Q: A histidine on a strand, with an arginine and several aromatic residues nearby, marks this site on the putative nitrogen regulatory IIA protein (enzyme IIA-ntr).

The target sequence is: MNLINYIDRQRVIFLEANEINSALEEMVEASREKVNNSDNFLQALINREELMSTGFGFGIAYPHAKTPDIDEFFITIGISKAGIDWKSFDQKDAQLIFMIGGPDGQQDIYLKLLAGLSSFLKNSQLHDQLTNFCEDIDSFYQFIVKNLN

The starting antibody Fv is: VH: EVQLVESGPALVKPTQTLTLTCSFSGFSLNKEFSNFSWIRQPPGKALEWLALISTIDGAEYITYSSSLKTRLTISKDTSKSQVVLTMTNMDPVDTATYYCARGRLGYSPFLFLFDLWGRGTLVTVSS VL: QPVLTQPPSASGTPGQRVTISCSGSSSSLGFYIISWYQQVPGTAPKLLIYGDNIRPSGVPDRFSGSKSATSASLAISGLQSEDEADYYCAATDGSLGSSVVFGGGTKLTVL

Structure prediction before any mutation:
């Protein structure tokens, strides 16, 4: 599974939101070319968060949902300089948010994406560099391209 | 209230297959999220993790201790509120108290901690 | 998975502070998530600390956890006679289907 195939520089954005739902709204808007009905996808993300928070810990969150309104899997990345309370186990605010969207019915691809992202997020060097990435989105994107292969 | 109860034979002969059942009450298995492990402790010795069965976003994950994986099978039955461990080819060194534990998924589905333990059941392997 | 090394024993007197260490064998613990368990003889283990340093509800605030790049520590302040027990650290990387490793345990004696 090569995660870089699901990422695009135009879907890497700075977030202005201070709360989960507002951040998800910004990220869904940045993903509008990948989603046939943005309101449905946003609601699916919110419903998934209410079941169990997607806060990974270490300053990271990975919101995700499937919906019939998406044809192909994709990842959108949000960067929050101030951090957002994503209800993580370590009580650290999330500064780096990896949002995953995908179609219904392709469970094997969906699970492989979640597992691949989780494996990547374990890398402590990403956590150590969050402050630098919050200041330079292009530098962050180049780091991602280099390390996701 | 909320509890886990291990059941199974107290005595097993060498080469036999051990089947242990963990019954839980005070909560039901969530189809989307659950996390259970089996852990054993030989008399006077350290805890040893054996196996995990979890459900995350409706997908099931099973992991076994690498040294014992060829001997272990874990499953769950949501309709019976049970998690089952099977261990083949029992040997006297497998004599231990066997615990069932619930992994609590805190704020992250990847967080793995044991916030609820059964009382344990002693299994003696002897001819 | 790391091998977690704990001292086999520790001791202290009532009212003192005791620290129990948990060291990784060959690699950084920085990415691993550490939890601590108390086991009073003859009973099942009980969760004391999760997420490296978080106390679950009902655990006294005299128990605290910390972690560095190479080791984790459980500190017990205001030591009490009922703290005499075995203490285990555990590590996981939190990935899907990740395994769990326990340390060898530390027997704490309250003098």
């Amino acid at each position: 599974m090569n995660l870089i195939n699901y990422i695009d520089r135009q879907r890497v954005i700075f977030l202005e939101a201070n709360e989960i739902n507002s951040a998800l709204e910004e990220m869904v808007e940045a993903s509008r070319e990948k989603v046939n009905n943005s309101d449905n996808f946003l609601q699916a993300l919110i419903n998934r968060e209410e079941l169990m928070s997607t806060g990974f810990g270490f300053g990271i969150a990975y919101p995700h949902a499937k919906t019939p309104d998406i044809d192909e899997f994709f990842i959108t990345i949000g960067i929050s300089k101030a951090g957002i309370d994503w209800k993580s186990f370590d009580q650290k605010d999330a500064q780096l948010i990896f949002m995953i969207g995908g179609p219904d019915g392709q469970q094997d691809i969906y699970l492989k994406l979640l597992a691949g992202l989780s494996s990547f997020l374990k890398n402590s060097q990403l956590h150590d560099q969050l402050t630098n990435f919050c200041e330079d989105i292009d530098s962050f994107y180049q780091f991602i391209v280099k390390n996701l292969n | 209230e909320v509890q886990l109860v291990e059941s199974g034979p107290a005595l097993v002969k060498p080469t036999q297959t051990l089947t242990l059942t963990c019954s839980f009450s005070g909560f039901s298995l969530n189809k989307e999220f659950s996390n259970f492990s089996w852990i054993r402790q030989p008399p006077g010795k350290a805890l040893e993790w054996l196996a995990l069965i979890s459900t995350i976003d409706g997908a099931e994950y099973i992991t076994y201790s690498s040294s014992l994986k060829t001997r272990l099978t874990i499953s769950k039955d949501t309709s019976k509120s049970q998690v089952v461990l099977t261990m083949t080819n029992m040997d006297p060194v497998d004599t231990a108290t066997y615990y069932c534990a619930r992994g609590r998924l805190g704020y992250s589905p990847f967080l793995f901690l044991f916030d609820l333990w059964g009382r344990g059941t002693l299994v003696t392997v002897s001819s | 998975q790391p091998v977690l090394t704990q001292p086999p024993s520790a001791s202290g007197t009532p009212g003192q502070r005791v620290t129990i260490s948990c060291s990784g064998s060959s690699s950084s613990l920085g990415f691993y998530i550490i939890s601590w368990y108390q086991q009073v003889p003859g009973t099942a283990p009980k969760l004391l600390i999760y997420g490296d340093n978080i106390r679950p509800s009902g655990v006294p605030d005299r128990f605290s956890g910390s972690k560095s790049a190479t080791s984790a520590s459980l500190a017990i302040s205001g030591l009490q006679s009922e703290d005499e027990a075995d203490y285990y650290c555990a590590a996981t990387d939190g990935s899907l289907g990740s395994s769990v490793v326990f340390g060898g345990g530390t027997k704490l004696t309250v003098l």

How do they meet?

A: All structures and binding outcomes here are computed estimates, not measurements. Numbering runs sequentially along each chain; antibody residues are marked heavy or light, and the rest are the target's. That histidine, H64, hydrogen-bonds to heavy D57, which also forms a salt bridge with R48. Heavy F33 lies against R48, L51 and M52, CDR-H3 reaches M52, F56, F89 and S118, and light L96 rests on A115.

Q: The first round is heavy S108→T, in CDR-H3, where serine sits against F56. Might you tell me if predicted binding is weaker?

A: Not weaker, just equivalent, so the start remains the working design. Threonine grazes G55, F56 and F89, while heavy L105 loses M52. The added methyl seems to bring no net gain.

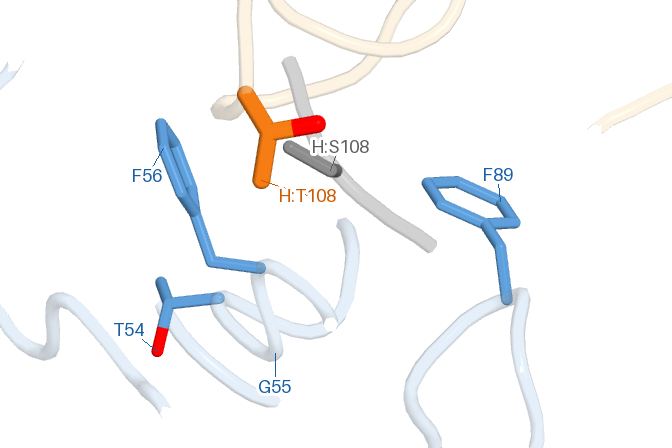
Heavy S108→T near G55, F56 and F89, with the old side chain gray, the new one orange and target residues blue. Dashes in these pictures mark polar contacts in a single prediction; only those that persist from model to model count as bonds in the text.

Q: Heavy Y107→I replaces the neighboring ring, which leans on F89. True or false: it is predicted to outperform the working design.

A: False, the two about tie, and tyrosine stays. Isoleucine only brushes M52, S53 and F89, suggesting the ring contributes little here.

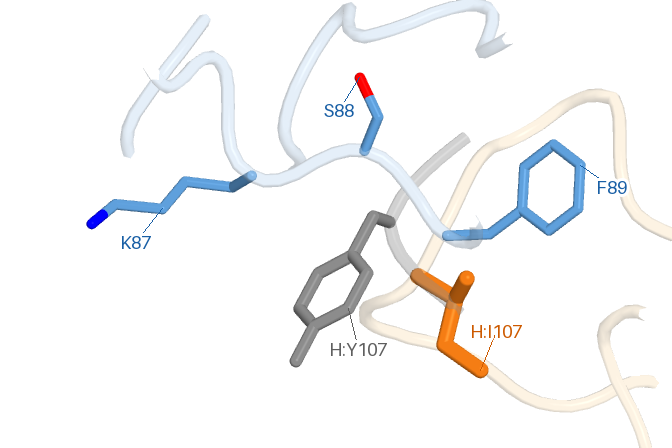
Heavy Y107→I beside K87, S88 and F89.

Q: Light G30, in CDR-L1, has no stable contact. Claim: light G30→R is a better predicted binder. Agree or disagree?

A: Agree, and it becomes the working design. Arginine forms a salt bridge with D128, the pose shifts, and light F31 meets F58. The long, positive side chain probably supplies an anchor that glycine cannot.

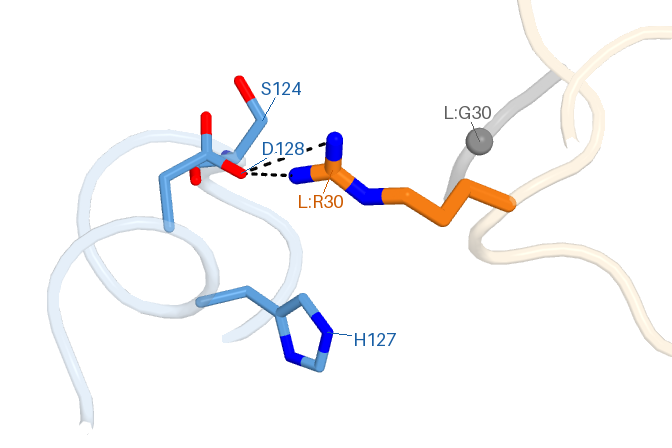
Light G30→R with S124, H127 and D128.

Q: Heavy F33, in CDR-H1, covers R48, L51 and M52, while heavy Y107 now lacks a steady partner. Is heavy F33→W/Y107→K an upgrade?

A: No, a large predicted downgrade, with no reliable pose. Tryptophan may crowd that patch, or lysine's charge may be unwelcome, but the swaps can't be separated.

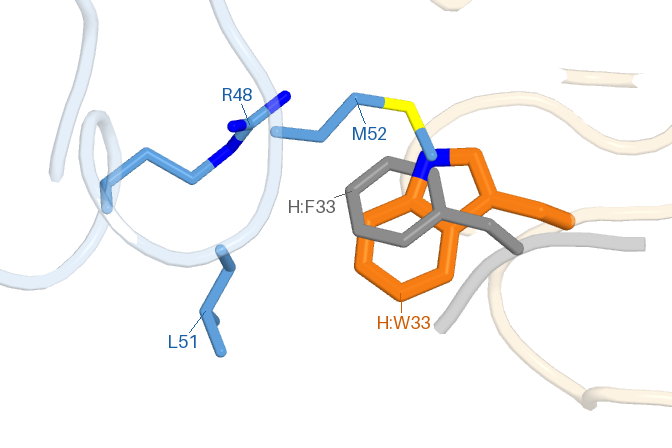
Heavy F33→W with R48, L51 and M52.

Q: Heavy E32→Y changes a CDR-H1 glutamate with no regular contact. I wonder, does it weaken predicted binding?

A: It comes out about equivalent and isn't kept. Tyrosine settles against L51, apparently too small a gain to matter.

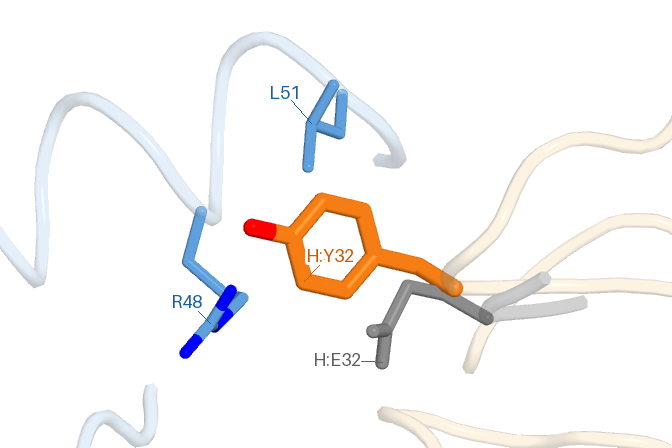
Heavy E32→Y near R48 and L51.

Q: Light R30→V replaces the arginine paired with D128. True or false: it would beat the working design.

A: False, it is predicted to underperform. Valine just skims F58 and cannot pair with an acid, which supports the salt bridge as the source of arginine's benefit.

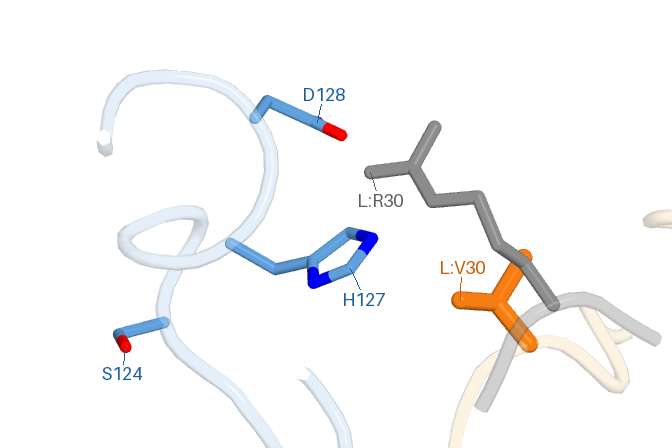
Light R30→V with S124, H127 and D128.

Q: Heavy Y107→I/F110→I changes the unengaged tyrosine and a CDR-H3 ring lying against F56 and Y62. Claim: it binds better. Agree?

A: Disagree; predicted binding is about equal, so both aromatics stay. Heavy I110 keeps F56 but not Y62, heavy I107 grazes S53 and K87, and light F31 gains K122. Another sizable hydrophobic residue seems adequate at heavy 110.

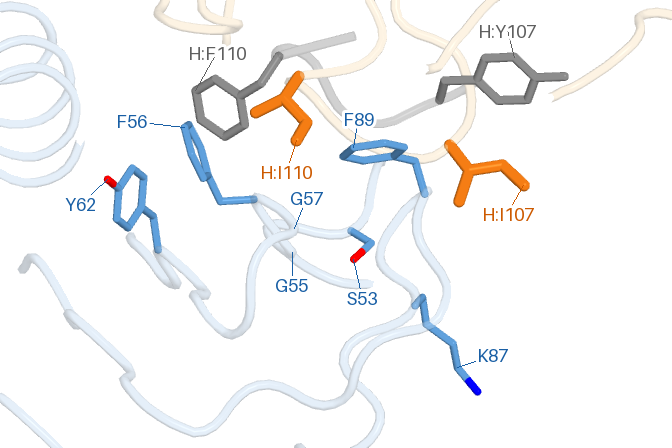
Heavy Y107→I/F110→I among S53, F56, Y62, K87 and F89.

Q: Heavy S108 now hydrogen-bonds to the G55 backbone. Is heavy S108→V an upgrade?

A: No, a predicted downgrade, without a dependable pose. Similarly shaped threonine is tolerated, though in the earlier pose, so the missing hydroxyl is a likelier cause than branching.

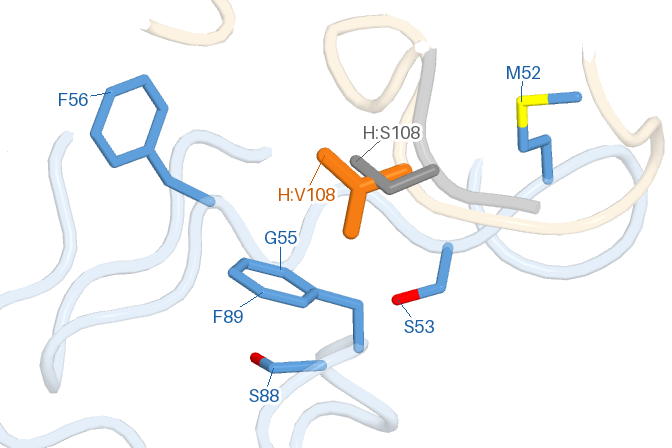
Heavy S108→V near S53, G55, F56 and F89.

Q: Light D52→N alters a CDR-L2 aspartate with no lasting contact. Could you tell me if the modelled binder is weaker?

A: Not weaker; far stronger in the prediction, and it becomes the working design. Asparagine merely brushes F89, but heavy D57 gains packing and a hydrogen bond with Y110, and light F31 reaches K122. Removing a charge near a hydrophobic surface may help the interface settle, though the local contact hardly explains so large a gain.

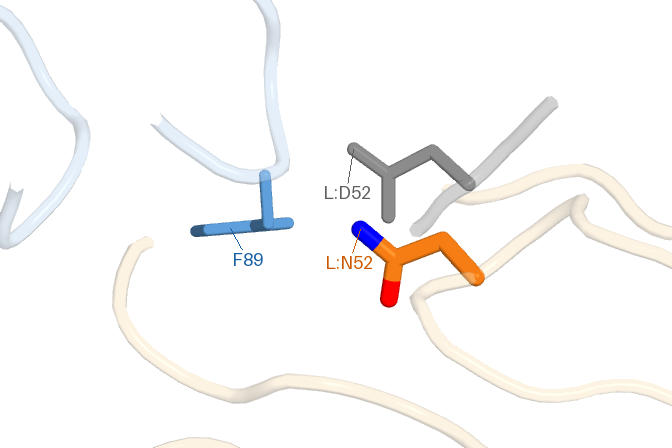
Light D52→N beside F89.

Q: Light S95, in CDR-L3, hydrogen-bonds to K122. True or false: light S95→K would outperform the working design.

A: False, it is predicted to fall far behind. Lysine makes only glancing contact with S118, S119 and K122. Light F31 loses N123, although heavy D57 adds a backbone hydrogen bond with Q107. Trading a hydrogen bond for a like charge beside K122 is the probable cost.

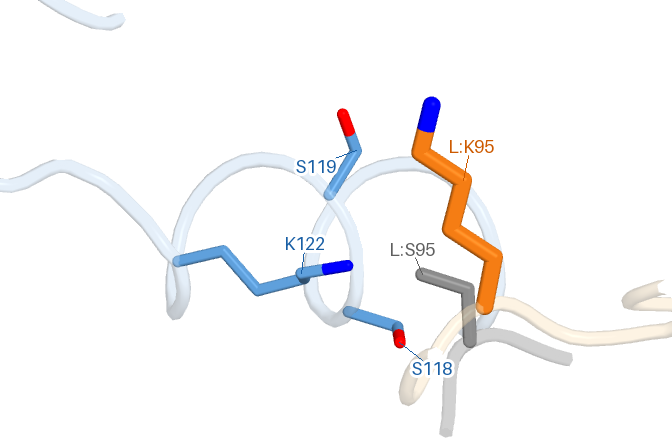
Light S95→K with S118, S119 and K122.

Q: Heavy F110→V/light F31→S replaces two rings, the first against F56 and Y62, the second against F58, K122, N123, S124 and H127. Claim: this binds better. Agree or disagree?

A: Disagree; predicted binding is far worse, and no trustworthy pose emerges. Since heavy 110 accepts isoleucine, losing the broad contact of light F31 is the stronger suspect, but neither swap is isolated.

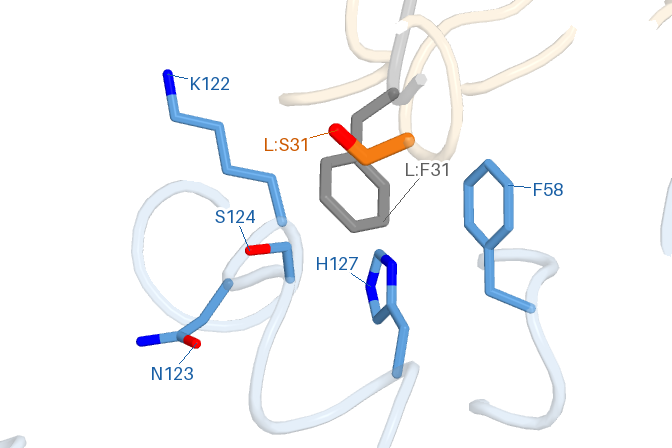
Light F31→S among F58, K122, N123, S124 and H127.

Q: Light R30 bonds with S124 and D128, and light L96, in CDR-L3, nestles against L111, L114 and A115. Is light R30→G/L96→F an upgrade?

A: No, a steep predicted downgrade. Glycine holds nothing, and phenylalanine keeps only L114. Light I33 gains F58, but light F31 loses N123 and heavy D57 loses its hydrogen bond to Y110. The missing salt bridge probably contributes, and the ring may also fit that helix poorly.

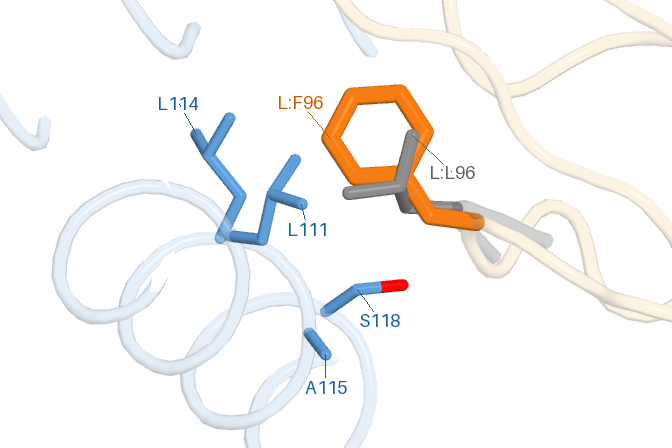
Light L96→F with L111, L114, A115 and S118.

Q: Heavy D57, in CDR-H2, pairs with R48 and hydrogen-bonds to H64 and Y110. I wonder whether heavy D57→N makes a weaker binder.

A: Yes, a far weaker one in the prediction. Asparagine scarcely reaches R48 and Y110. It is nearly the same size as aspartate, so the negative charge likely holds this network together.

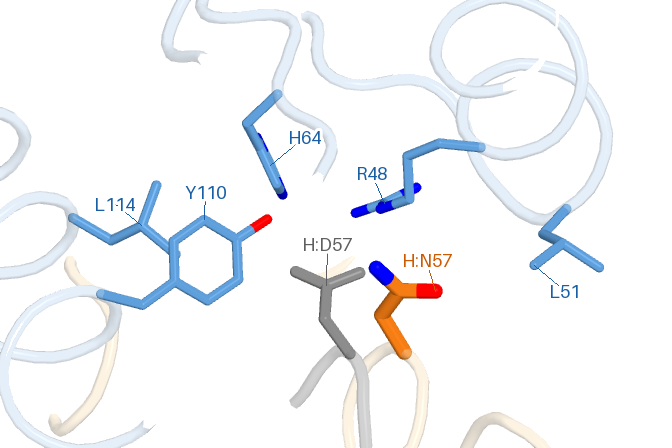
Heavy D57→N with R48, H64 and Y110.

Q: Heavy F110→E/light R30→E changes the ring on F56 and Y62 and the arginine on S124 and D128. True or false: it would outperform the working design.

A: False, it is predicted to do far worse, and its pose is uncertain. One glutamate would face aromatic rings and the other an acid; either could be responsible.

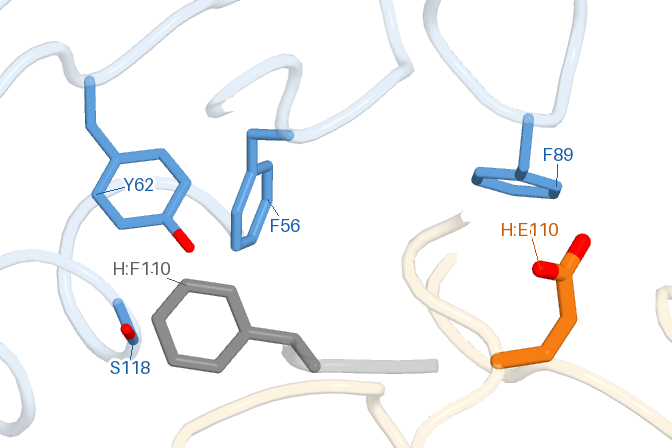
Heavy F110→E, laid onto the earlier design's pose, near F56, Y62, F89 and S118.

Q: Heavy D57→Y returns to the aspartate linking R48, H64 and Y110. Claim: tyrosine binds better. Agree?

A: Disagree; computed binding is far worse, with no convincing pose. Like asparagine, tyrosine lacks the charge, and its bulk may add crowding.

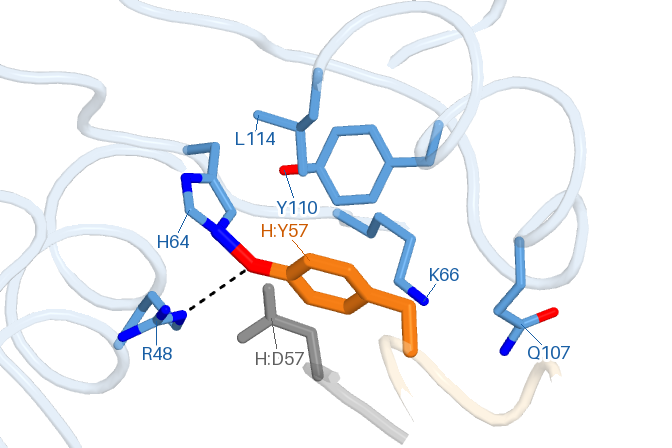
Heavy D57→Y among R48, H64, K66 and Y110.

Q: Heavy P109, in CDR-H3, rests on M52, and light G94, in CDR-L3, grazes F56. Is heavy P109→L/light G94→N an upgrade?

A: Yes, a predicted upgrade, and both enter the working design. Leucine lies against Y62 and makes a backbone hydrogen bond with it, while asparagine contacts F56 and hydrogen-bonds to its backbone. Heavy F110, light S95 and light L96 all gain S118, though heavy F110 gives up F56 and light L96 gives up L114. Replacing proline frees a backbone NH, and asparagine adds an amide; either or both may help.

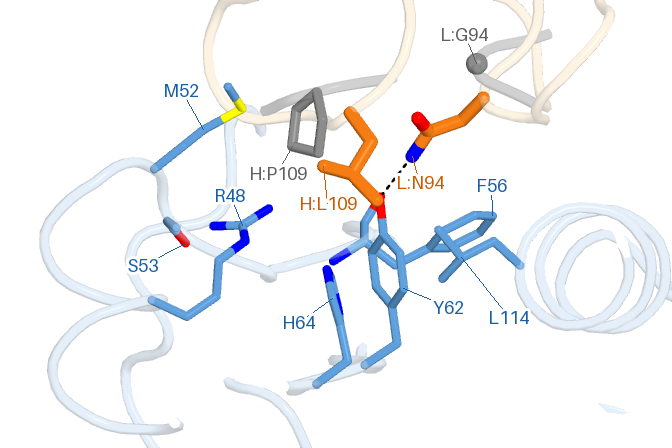
Heavy P109→L/light G94→N with M52, F56 and Y62.

Q: Heavy E32 now brushes L51, while light Y32, in CDR-L1, has no steady partner. Might heavy E32→Y/light Y32→H weaken predicted binding?

A: It is about equivalent, and neither swap is kept. The new tyrosine again rests on L51 and histidine finds no partner, so both positions seem peripheral.

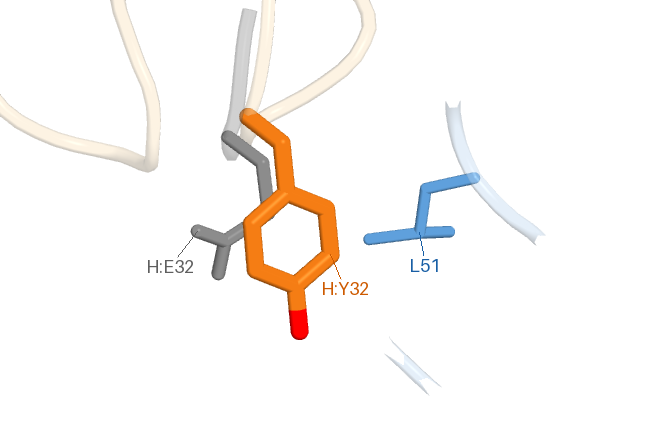
Heavy E32→Y beside L51.

Q: Which design comes out best overall?

A: The one carrying heavy P109→L and light G30→R/D52→N/G94→N. It is predicted to bind far better than the start, with a confidently modelled interface.

Its sequence is: VH: EVQLVESGPALVKPTQTLTLTCSFSGFSLNKEFSNFSWIRQPPGKALEWLALISTIDGAEYITYSSSLKTRLTISKDTSKSQVVLTMTNMDPVDTATYYCARGRLGYSLFLFLFDLWGRGTLVTVSS VL: QPVLTQPPSASGTPGQRVTISCSGSSSSLRFYIISWYQQVPGTAPKLLIYGNNIRPSGVPDRFSGSKSATSASLAISGLQSEDEADYYCAATDNSLGSSVVFGGGTKLTVL

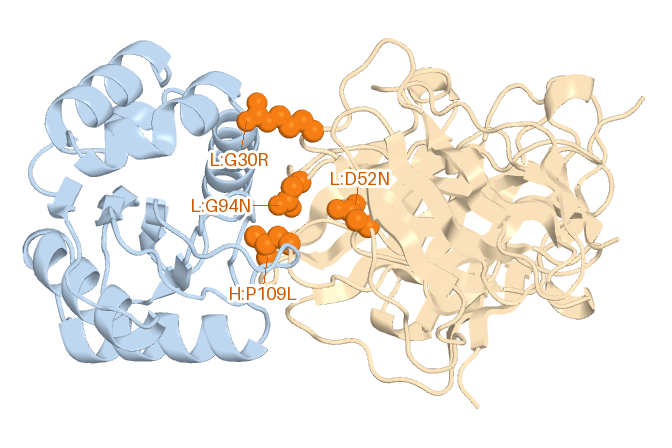
The final complex, with the target pale blue, the binder pale orange and side chains that differ from the start as orange spheres.

Q: What does this target want from a binder?

A: The predictions favor two charged anchors: aspartate at heavy 57 for R48, H64 and Y110, and arginine at light 30 for D128. Around them they favor hydrophobic packing, with heavy F33 on L51 and M52, light F31 on F58 and H127, light L96 on L111 and A115, and phenylalanine or isoleucine at heavy 110, although those positions change only in paired swaps.

They also prefer a small hydroxyl at heavy 108, serine at light 95, neutral asparagine at light 52, and heavy L109 together with light N94. They disfavor removing either anchor's charge, placing lysine beside K122 and, less certainly, putting acids against the aromatic patch or markedly resizing the packed side chains.